A glutamate on a loop of the target, RNA polymerase subunit sigma-24 from Chromobacteriaceae, stands out as a negative charge in a site rich in arginines and hydrophobic side chains. The binder facing it is a helical miniprotein of 63 residues.

Target sequence: MLLDNLARLRRYARVLERNAAHADDLVQDTLESAWRNWRQWRPGSDIRPWLFGIMHNRHVDHVRRNRPPCELSGEEWTQLAVPPAHERELRLRDLDRAISRLPEEQREVLLLVVVEEMRYQDAAKTLGLAVGTVMSRLHRGRERLRQLMVEYGGAEP

Starting binder sequence: SFAGLTPDEARAEHRRLREALAAAEGPEAQRLMLDLIDFRIDNPDHVIEGEPDPLELWRRRNQ

Predicted starting complex, target first:
Amino acid sequence: MLLDNLARLRRYARVLERNAAHADDLVQDTLESAWRNWRQWRPGSDIRPWLFGIMHNRHVDHVRRNRPPCELSGEEWTQLAVPPAHERELRLRDLDRAISRLPEEQREVLLLVVVEEMRYQDAAKTLGLAVGTVMSRLHRGRERLRQLMVEYGGAEP
Amino acid sequence: SFAGLTPDEARAEHRRLREALAAAEGPEAQRLMLDLIDFRIDNPDHVIEGEPDPLELWRRRNQ
Repeated sequence: MLLDNLARLRRYARVLERNAAHADDLVQDTLESAWRNWRQWRPGSDIRPWLFGIMHNRHVDHVRRNRPPCELSGEEWTQLAVPPAHERELRLRDLDRAISRLPEEQREVLLLVVVEEMRYQDAAKTLGLAVGTVMSRLHRGRERLRQLMVEYGGAEP
Repeated sequence: SFAGLTPDEARAEHRRLREALAAAEGPEAQRLMLDLIDFRIDNPDHVIEGEPDPLELWRRRNQ
């Protein structure tokens, strides 16, 4: 059960953490917390909202405790956009780059609702948001990606 | 727009979009992601639990 979702947890962790080692730490923290709190998950229900909720909370706690002033410049962005060697097997690398340019809040909603196919209600519960907020972030994420598609030079002569 | 699809049509269209996105790069991948977002907006109830995702099963076998 938990191990069946490892690839999904890694994907979500990479959305949240730019550094691969930090993303791996987040996956580990999530699995340890899930193991300690297994009785809180209802058998037969979709485990993904519960697991991703744990990861979201661990990430928020981590950010609060270690708040580097991290506004990406173009140069830092380029360095972070280069995937690690074992990440090269992921065929969604260009999508990851586009998603990484979104504000984190829009990245999370996009991943949970569109990529992971959660119900809006489950994504809202995972993120601790109202459903309307999830929907508005999804709409804004769509608009932002559309703008980024133009900026990536599909339109430049 | 992806409105007005039957459940079977929505399932087929969703599978098509996900498979295309998995194979796409660059601007094509971005356009397909926009299509998936639009699909999700137009079909908020599509991914009711319990249905295995063929693309996900394929990815597990090809890891």

All structures and outcomes here are computed predictions about the interface, not measurements. Each variant carries mutations in the binder and is compared with the template, the best design so far.

At the start, the binder's first helix presents H14 and R18 to that glutamate, target E117. Its second helix lays M33, L34, L36, I37 and I41 along a largely hydrophobic surface, while its D38 forms a salt bridge with target R142.

## Variant 1

Q: How does R40W affect the binder's recognition of the target?

A: Predicted recognition looks essentially the same, so the template stays. In the second helix, R40 hydrogen-bonds to the backbone of target V113 and M118. Tryptophan gives up those bonds, but keeps the main-chain bond to target Y120, still rests against target V113 and V114, and adds target E117. Its broad ring may make up for the lost bonds.

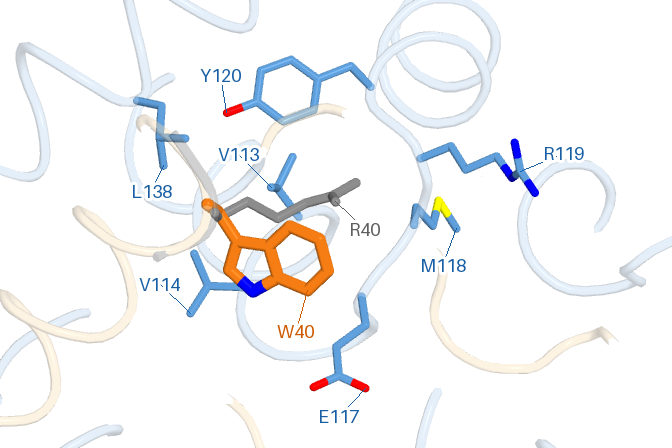
R40W near target V113, V114, E117 and Y120, with the old side chain gray, the new one orange and target residues blue. Each close-up shows one of several predicted models, with close polar atoms joined by dashes; only those that persist from model to model count as bonds in the text.

## Variant 2

Q: What happens to binding if we go with A24Y, I41Y and P44M?

A: Predicted binding gets far weaker, and the variant is dropped. In the template, loop residue A24 grazes target R91, loop residue P44 leans on target Y120, and second-helix I41 fits against target L138, H139 and R142. The variant cannot be placed reliably. Tyrosine may be too bulky at position 41, though no single mutation can be blamed.

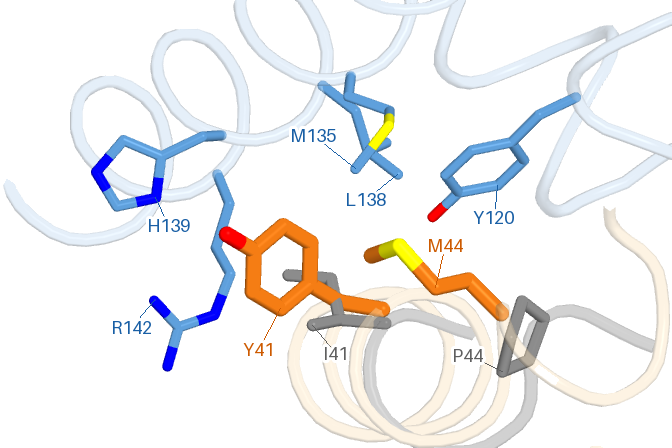
I41Y and P44M beside target Y120, M135, L138, H139 and R142.

## Variant 3

Q: Would you expect A22E, I37Y and P44V to help the binder engage the target?

A: No, they are expected to hinder engagement severely, and none is kept. First-helix A22 only skims target R91, whereas second-helix I37 nestles among target L110, V114, L138 and R142. A tyrosine could crowd that cluster, and replacing P44 could unsettle the loop beside target Y120. With no dependable bound structure, both remain guesses.

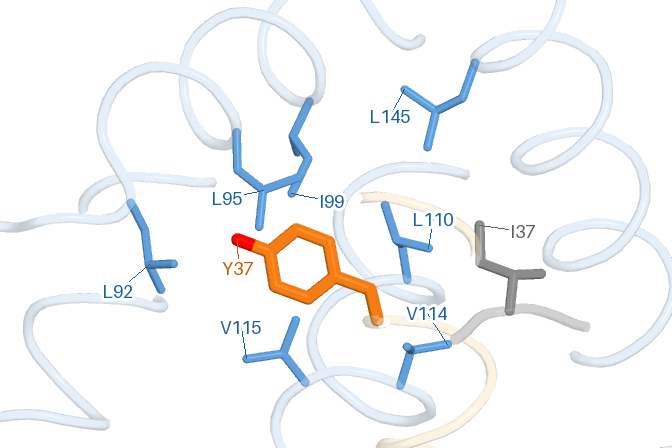
I37Y among target L110, V114 and L145, with the variant laid onto the template's pose.

## Variant 4

Q: What is the predicted effect of L36Y on binding?

A: Negative. L36, in the second helix, lies against target V114, and with tyrosine there the binder's placement becomes uncertain. This spot probably suits an aliphatic side chain better than a larger ring with a polar tip. Leucine stays.

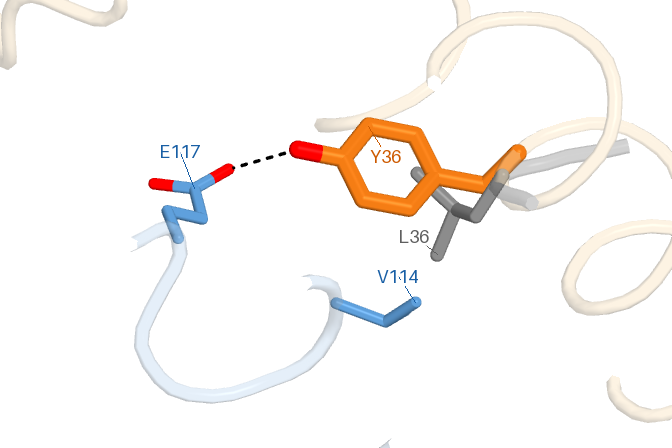
L36Y beside target V114 and E117.

## Variant 5

Q: Could you help me understand how E25D, I48P and R59F affect recognition?

A: Modelled recognition is about the same, and the template is unchanged. Shortening loop residue E25 breaks its salt bridge with target R91. Loop position 48 moves from target R119 to E117, and third-helix position 59, previously without a lasting partner, meets target R11 and V115.

As the binder shifts, its Q30 and W58 reach target L95 and its L55 reaches target V115, but hydrogen bonds to target E117 and D94 disappear. Gains and losses may cancel.

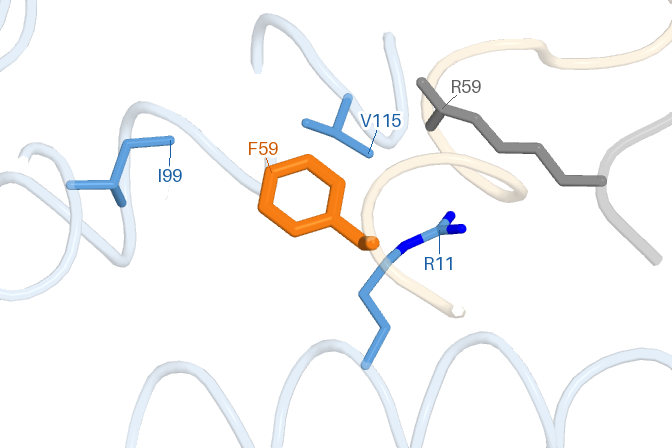
R59F near target R11, I99 and V115, with the old binder laid onto the new pose.

## Variant 6

Q: What happens to binding with I48P alone?

A: It is predicted to improve, and this becomes the template. Proline again trades target R119 for E117, while neighbouring binder residue V47 takes over the R119 contact. The binder repositions, losing the hydrogen bond from H14 to target E117 and the contact of R40 with target V114. Proline restricts the backbone, so it may hold the loop in a shape that suits the target's own loop.

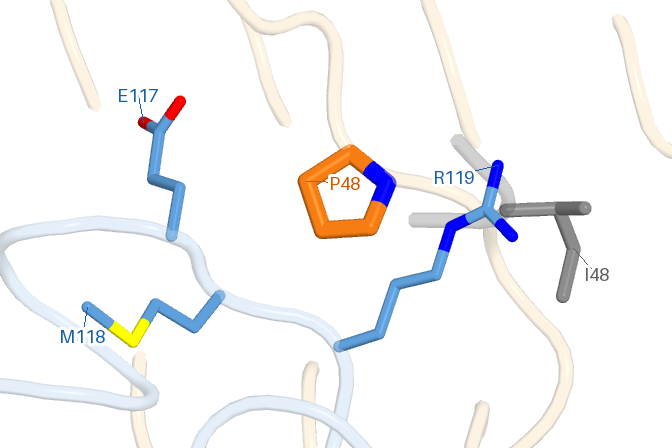
I48P beside target E117, M118 and R119, with the old binder laid onto the new pose.

## Variant 7

Q: Would you expect H14Y, R40Y and E49H to help engagement?

A: No, the prediction is that they hinder it, so they are left behind. In a shifted pose, first-helix Y14 hydrogen-bonds to target E117, and loop residue H49 newly touches it. Y40 keeps the bond to the backbone of target V113 but not M118, and binder I41 parts from target L138. Binder R18 and Q30 also gain contacts, and R40W shed the M118 bond without evident cost, so the contacts give no clear explanation.

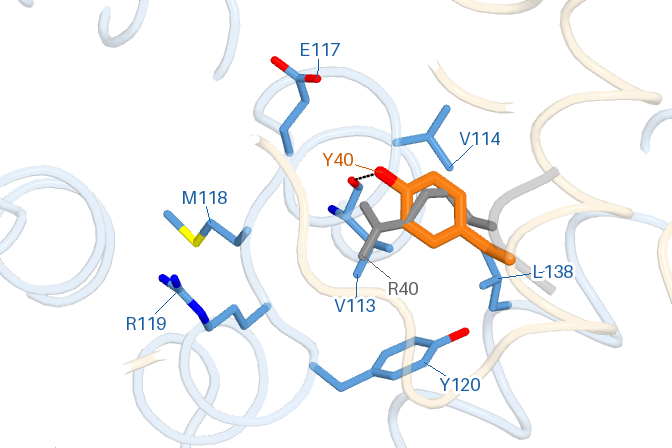
R40Y near target V113, V114, M118 and Y120.

## Variant 8

Q: Briefly, what is the modelled effect of G26N, L34Y and L36R on binding?

A: Strongly negative, and the template stands. Loop residue G26 has no stable partner, but second-helix L34 lies against target L145, R146 and M149, and L36 covers target V114. No trustworthy pose emerges for the variant. Adding bulk and charge on this hydrophobic face is a plausible cause, though losing glycine's flexibility could also matter.

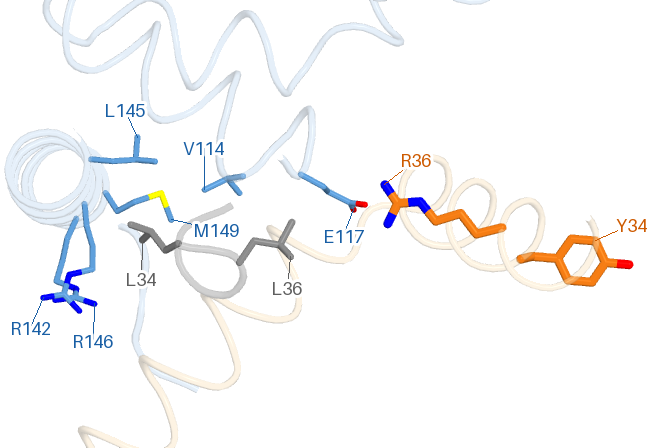
L34Y and L36R near target V114, L145, R146 and M149, with the variant laid onto the template's pose.

## Variant 9

Q: I wonder, what does E25G do to recognition?

A: Predicted recognition suffers, so E25 is retained. Glycine removes this loop's salt bridge with target R91, and renewed contact between binder R40 and target V114 does not compensate. The charge pair probably helps, which might also explain why I48P brings no gain alongside E25D and R59F. Glycine may loosen the loop as well.

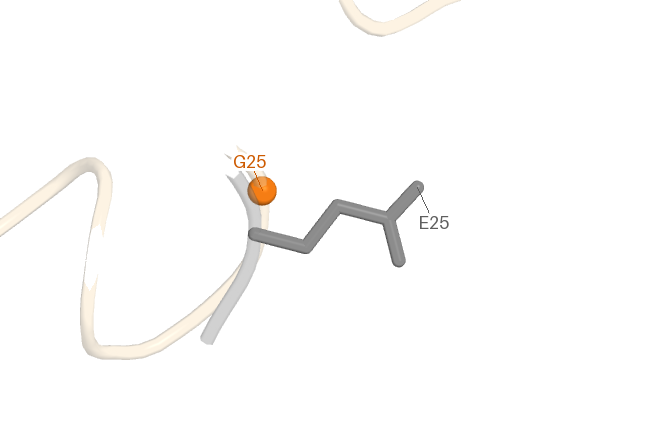
E25G, with the old binder laid onto the new pose and no target residue close enough to draw.

## Variant 10

Q: What happens to binding if we choose L21F, P27E and Q30F?

A: Computed binding improves, and all three enter the template. In the second helix, Q30 touches only target M149, whereas F30 spreads across target D94, L95, A98, L145, L148 and M149. First-helix position 21 newly reaches target L95, while position 27 stays free of lasting contact. The pose adjusts, returning binder R40 to target V114. Burying hydrophobic surface under the rings is the likely benefit, although the mutations are not tested separately.

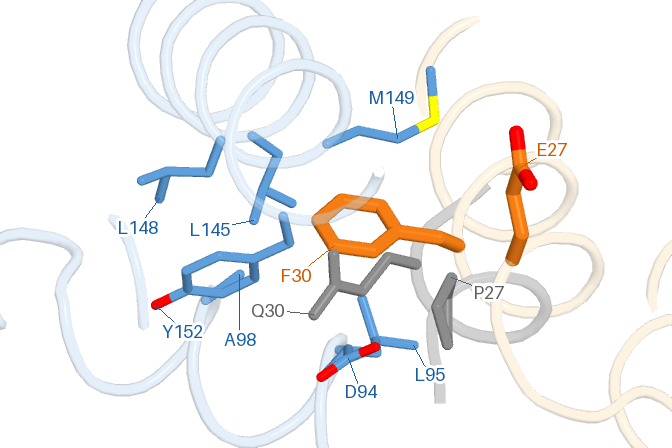
Q30F and P27E with target L95, A98, L145, L148 and M149.

## Variant 11

Q: Should I37V and D38N help the binder engage?

A: No, they are predicted to hinder it greatly, and both are discarded. In the second helix, valine shortens the side chain that fits among target L110, V114, L138 and R142, while asparagine removes the charge paired with target R142. The variant has no reliable placement. Either loss, or both, could be responsible, conservative as the mutations look.

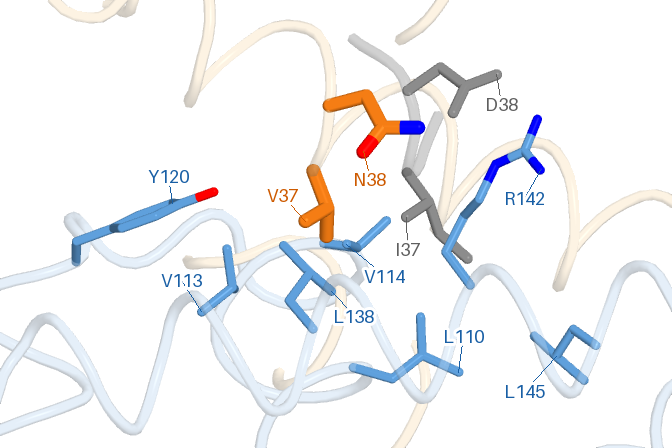
I37V and D38N near target L110, V114, L138 and R142, with the variant laid onto the template's pose.

## Variant 12

Q: What is the expected effect of E51D and P54Y on binding?

A: Positive. Both carry forward. Loop position 51 has no consistent target contact before or after, and third-helix position 54 goes from none to merely brushing target E117. The binder shifts, and its L34 leaves target M149. These contacts do not explain the gain.

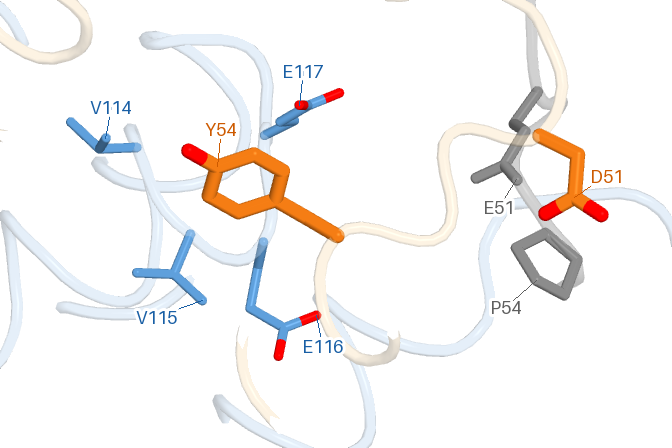
P54Y and E51D near target V114, V115, E116 and E117, with the old binder laid onto the new pose.

## Variant 13

Q: Can you explain the effect of R18M and P48H on recognition?

A: Recognition is predicted to suffer, and the template is kept. Methionine loses the salt bridge from first-helix R18 to target E117, while histidine at 48 still touches that glutamate. Binder G26, L34 and R40 gain contacts with target L90, M149 and Y120, respectively. The lost charge, the lost proline rigidity or both may outweigh them.

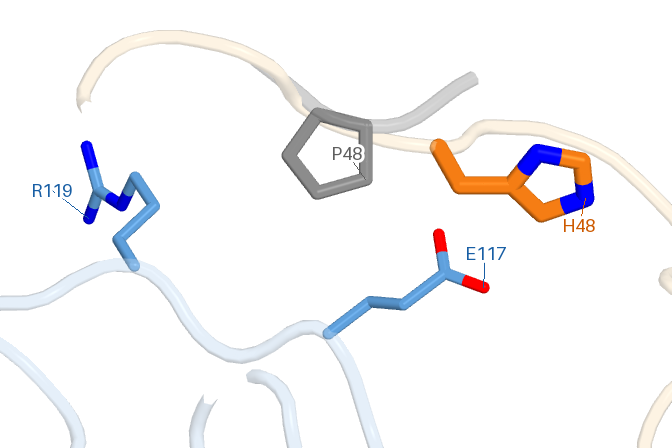
P48H beside target E117 and R119.

## Variant 14

Q: What happens to binding if we go with L55F?

A: Predicted binding improves, making this the template. In the third helix, L55 hardly reaches target R11, but phenylalanine settles against target R11 and V115. A flat ring probably suits this pair, since it can lie along an arginine while covering a valine. Binder H14 also regains its hydrogen bond to target E117, binder R18 presses against the same residue, and binder L34 returns to target M149.

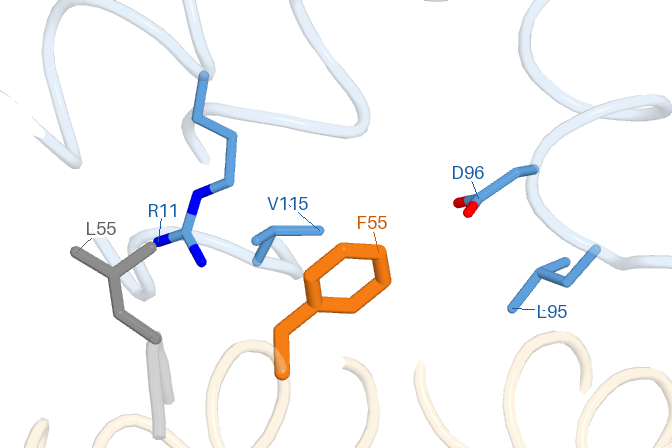
L55F near target R11, L95, D96 and V115, with the old binder laid onto the new pose.

## Variant 15

Q: Would you expect R18K to help engagement?

A: No, modelled engagement seems unaffected, and arginine stays. Lysine preserves both the close contact and the salt bridge with target E117, although binder H14 and G50 lose their hydrogen bonds to it. This suggests that either positive side chain can serve at this first-helix position.

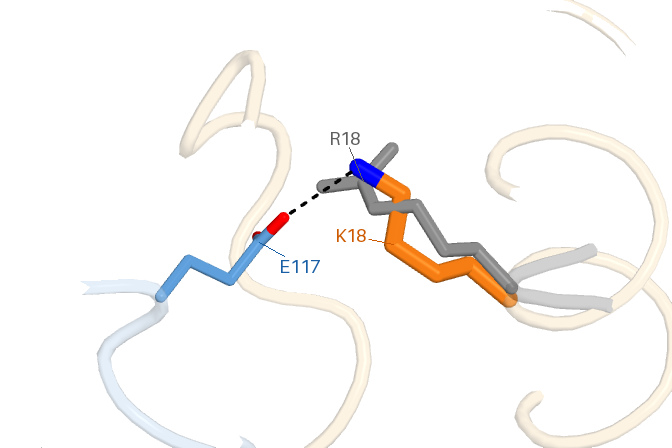
R18K beside target E117.

## Variant 16

Q: In short, what is the predicted effect of D38H, I41N and F55E on binding?

A: Strongly negative, so none is adopted. D38H removes the negative partner of target R142, I41N puts a polar group by target L138, and F55E replaces the ring against target R11 and V115. Each could hurt, but the variant's pose is too uncertain to show how.

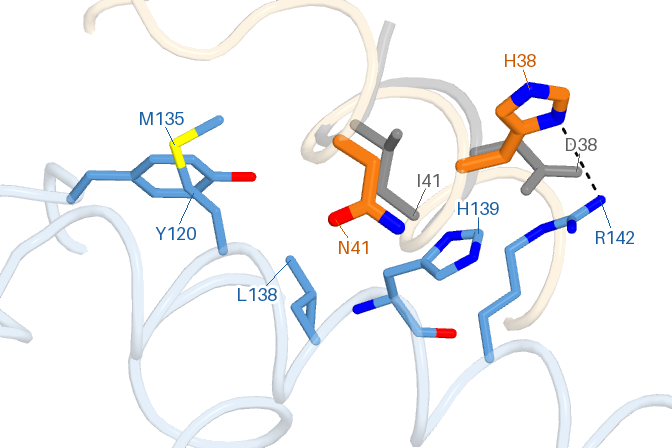
I41N and D38H near target Y120, L138, H139 and R142.

## The overall best

Variant 14 ranks highest and is predicted to bind far better than the start, with a confidently modelled interface. It carries L21F, P27E, Q30F, I48P, E51D, P54Y and L55F.

Final binder sequence: SFAGLTPDEARAEHRRLREAFAAAEGEEAFRLMLDLIDFRIDNPDHVPEGDPDYFELWRRRNQ

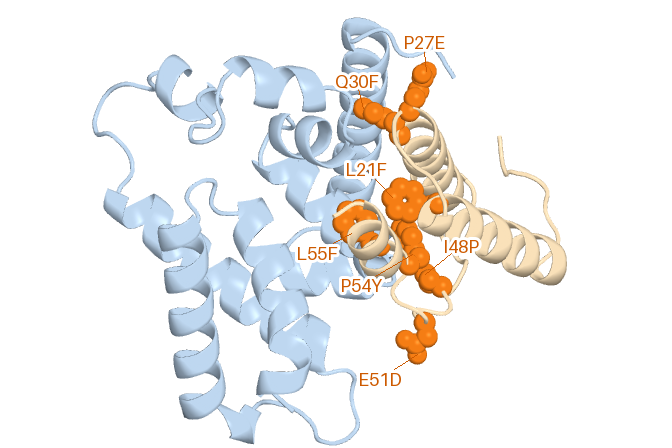
The whole final complex, with the target pale blue, the binder pale orange and side chains that differ from the start as orange spheres.

## What this target wants

The predictions favor a second helix with aliphatic L34, I37 and I41 against the surface around target V114, L138 and L145, and an acidic residue at 38 facing target R142. Around this core, they favor phenylalanines at binder positions 21 and 30 by target L95, tested only together with P27E, and at 55 by target R11 and V115.

Near target E117, they favor proline at binder position 48 and arginine or lysine at 18, while position 40 accepts arginine or tryptophan. The final model also pairs binder D53 with target R8 and R11, and binder R59 with target D96.

The predictions disfavor tyrosine at 36 and glycine at 25. The largest predicted losses all come from combined mutations that disturb binder positions 34, 37, 38 or 41, so the evidence argues against enlarging, trimming or adding polarity to that hydrophobic core, or removing its aspartate.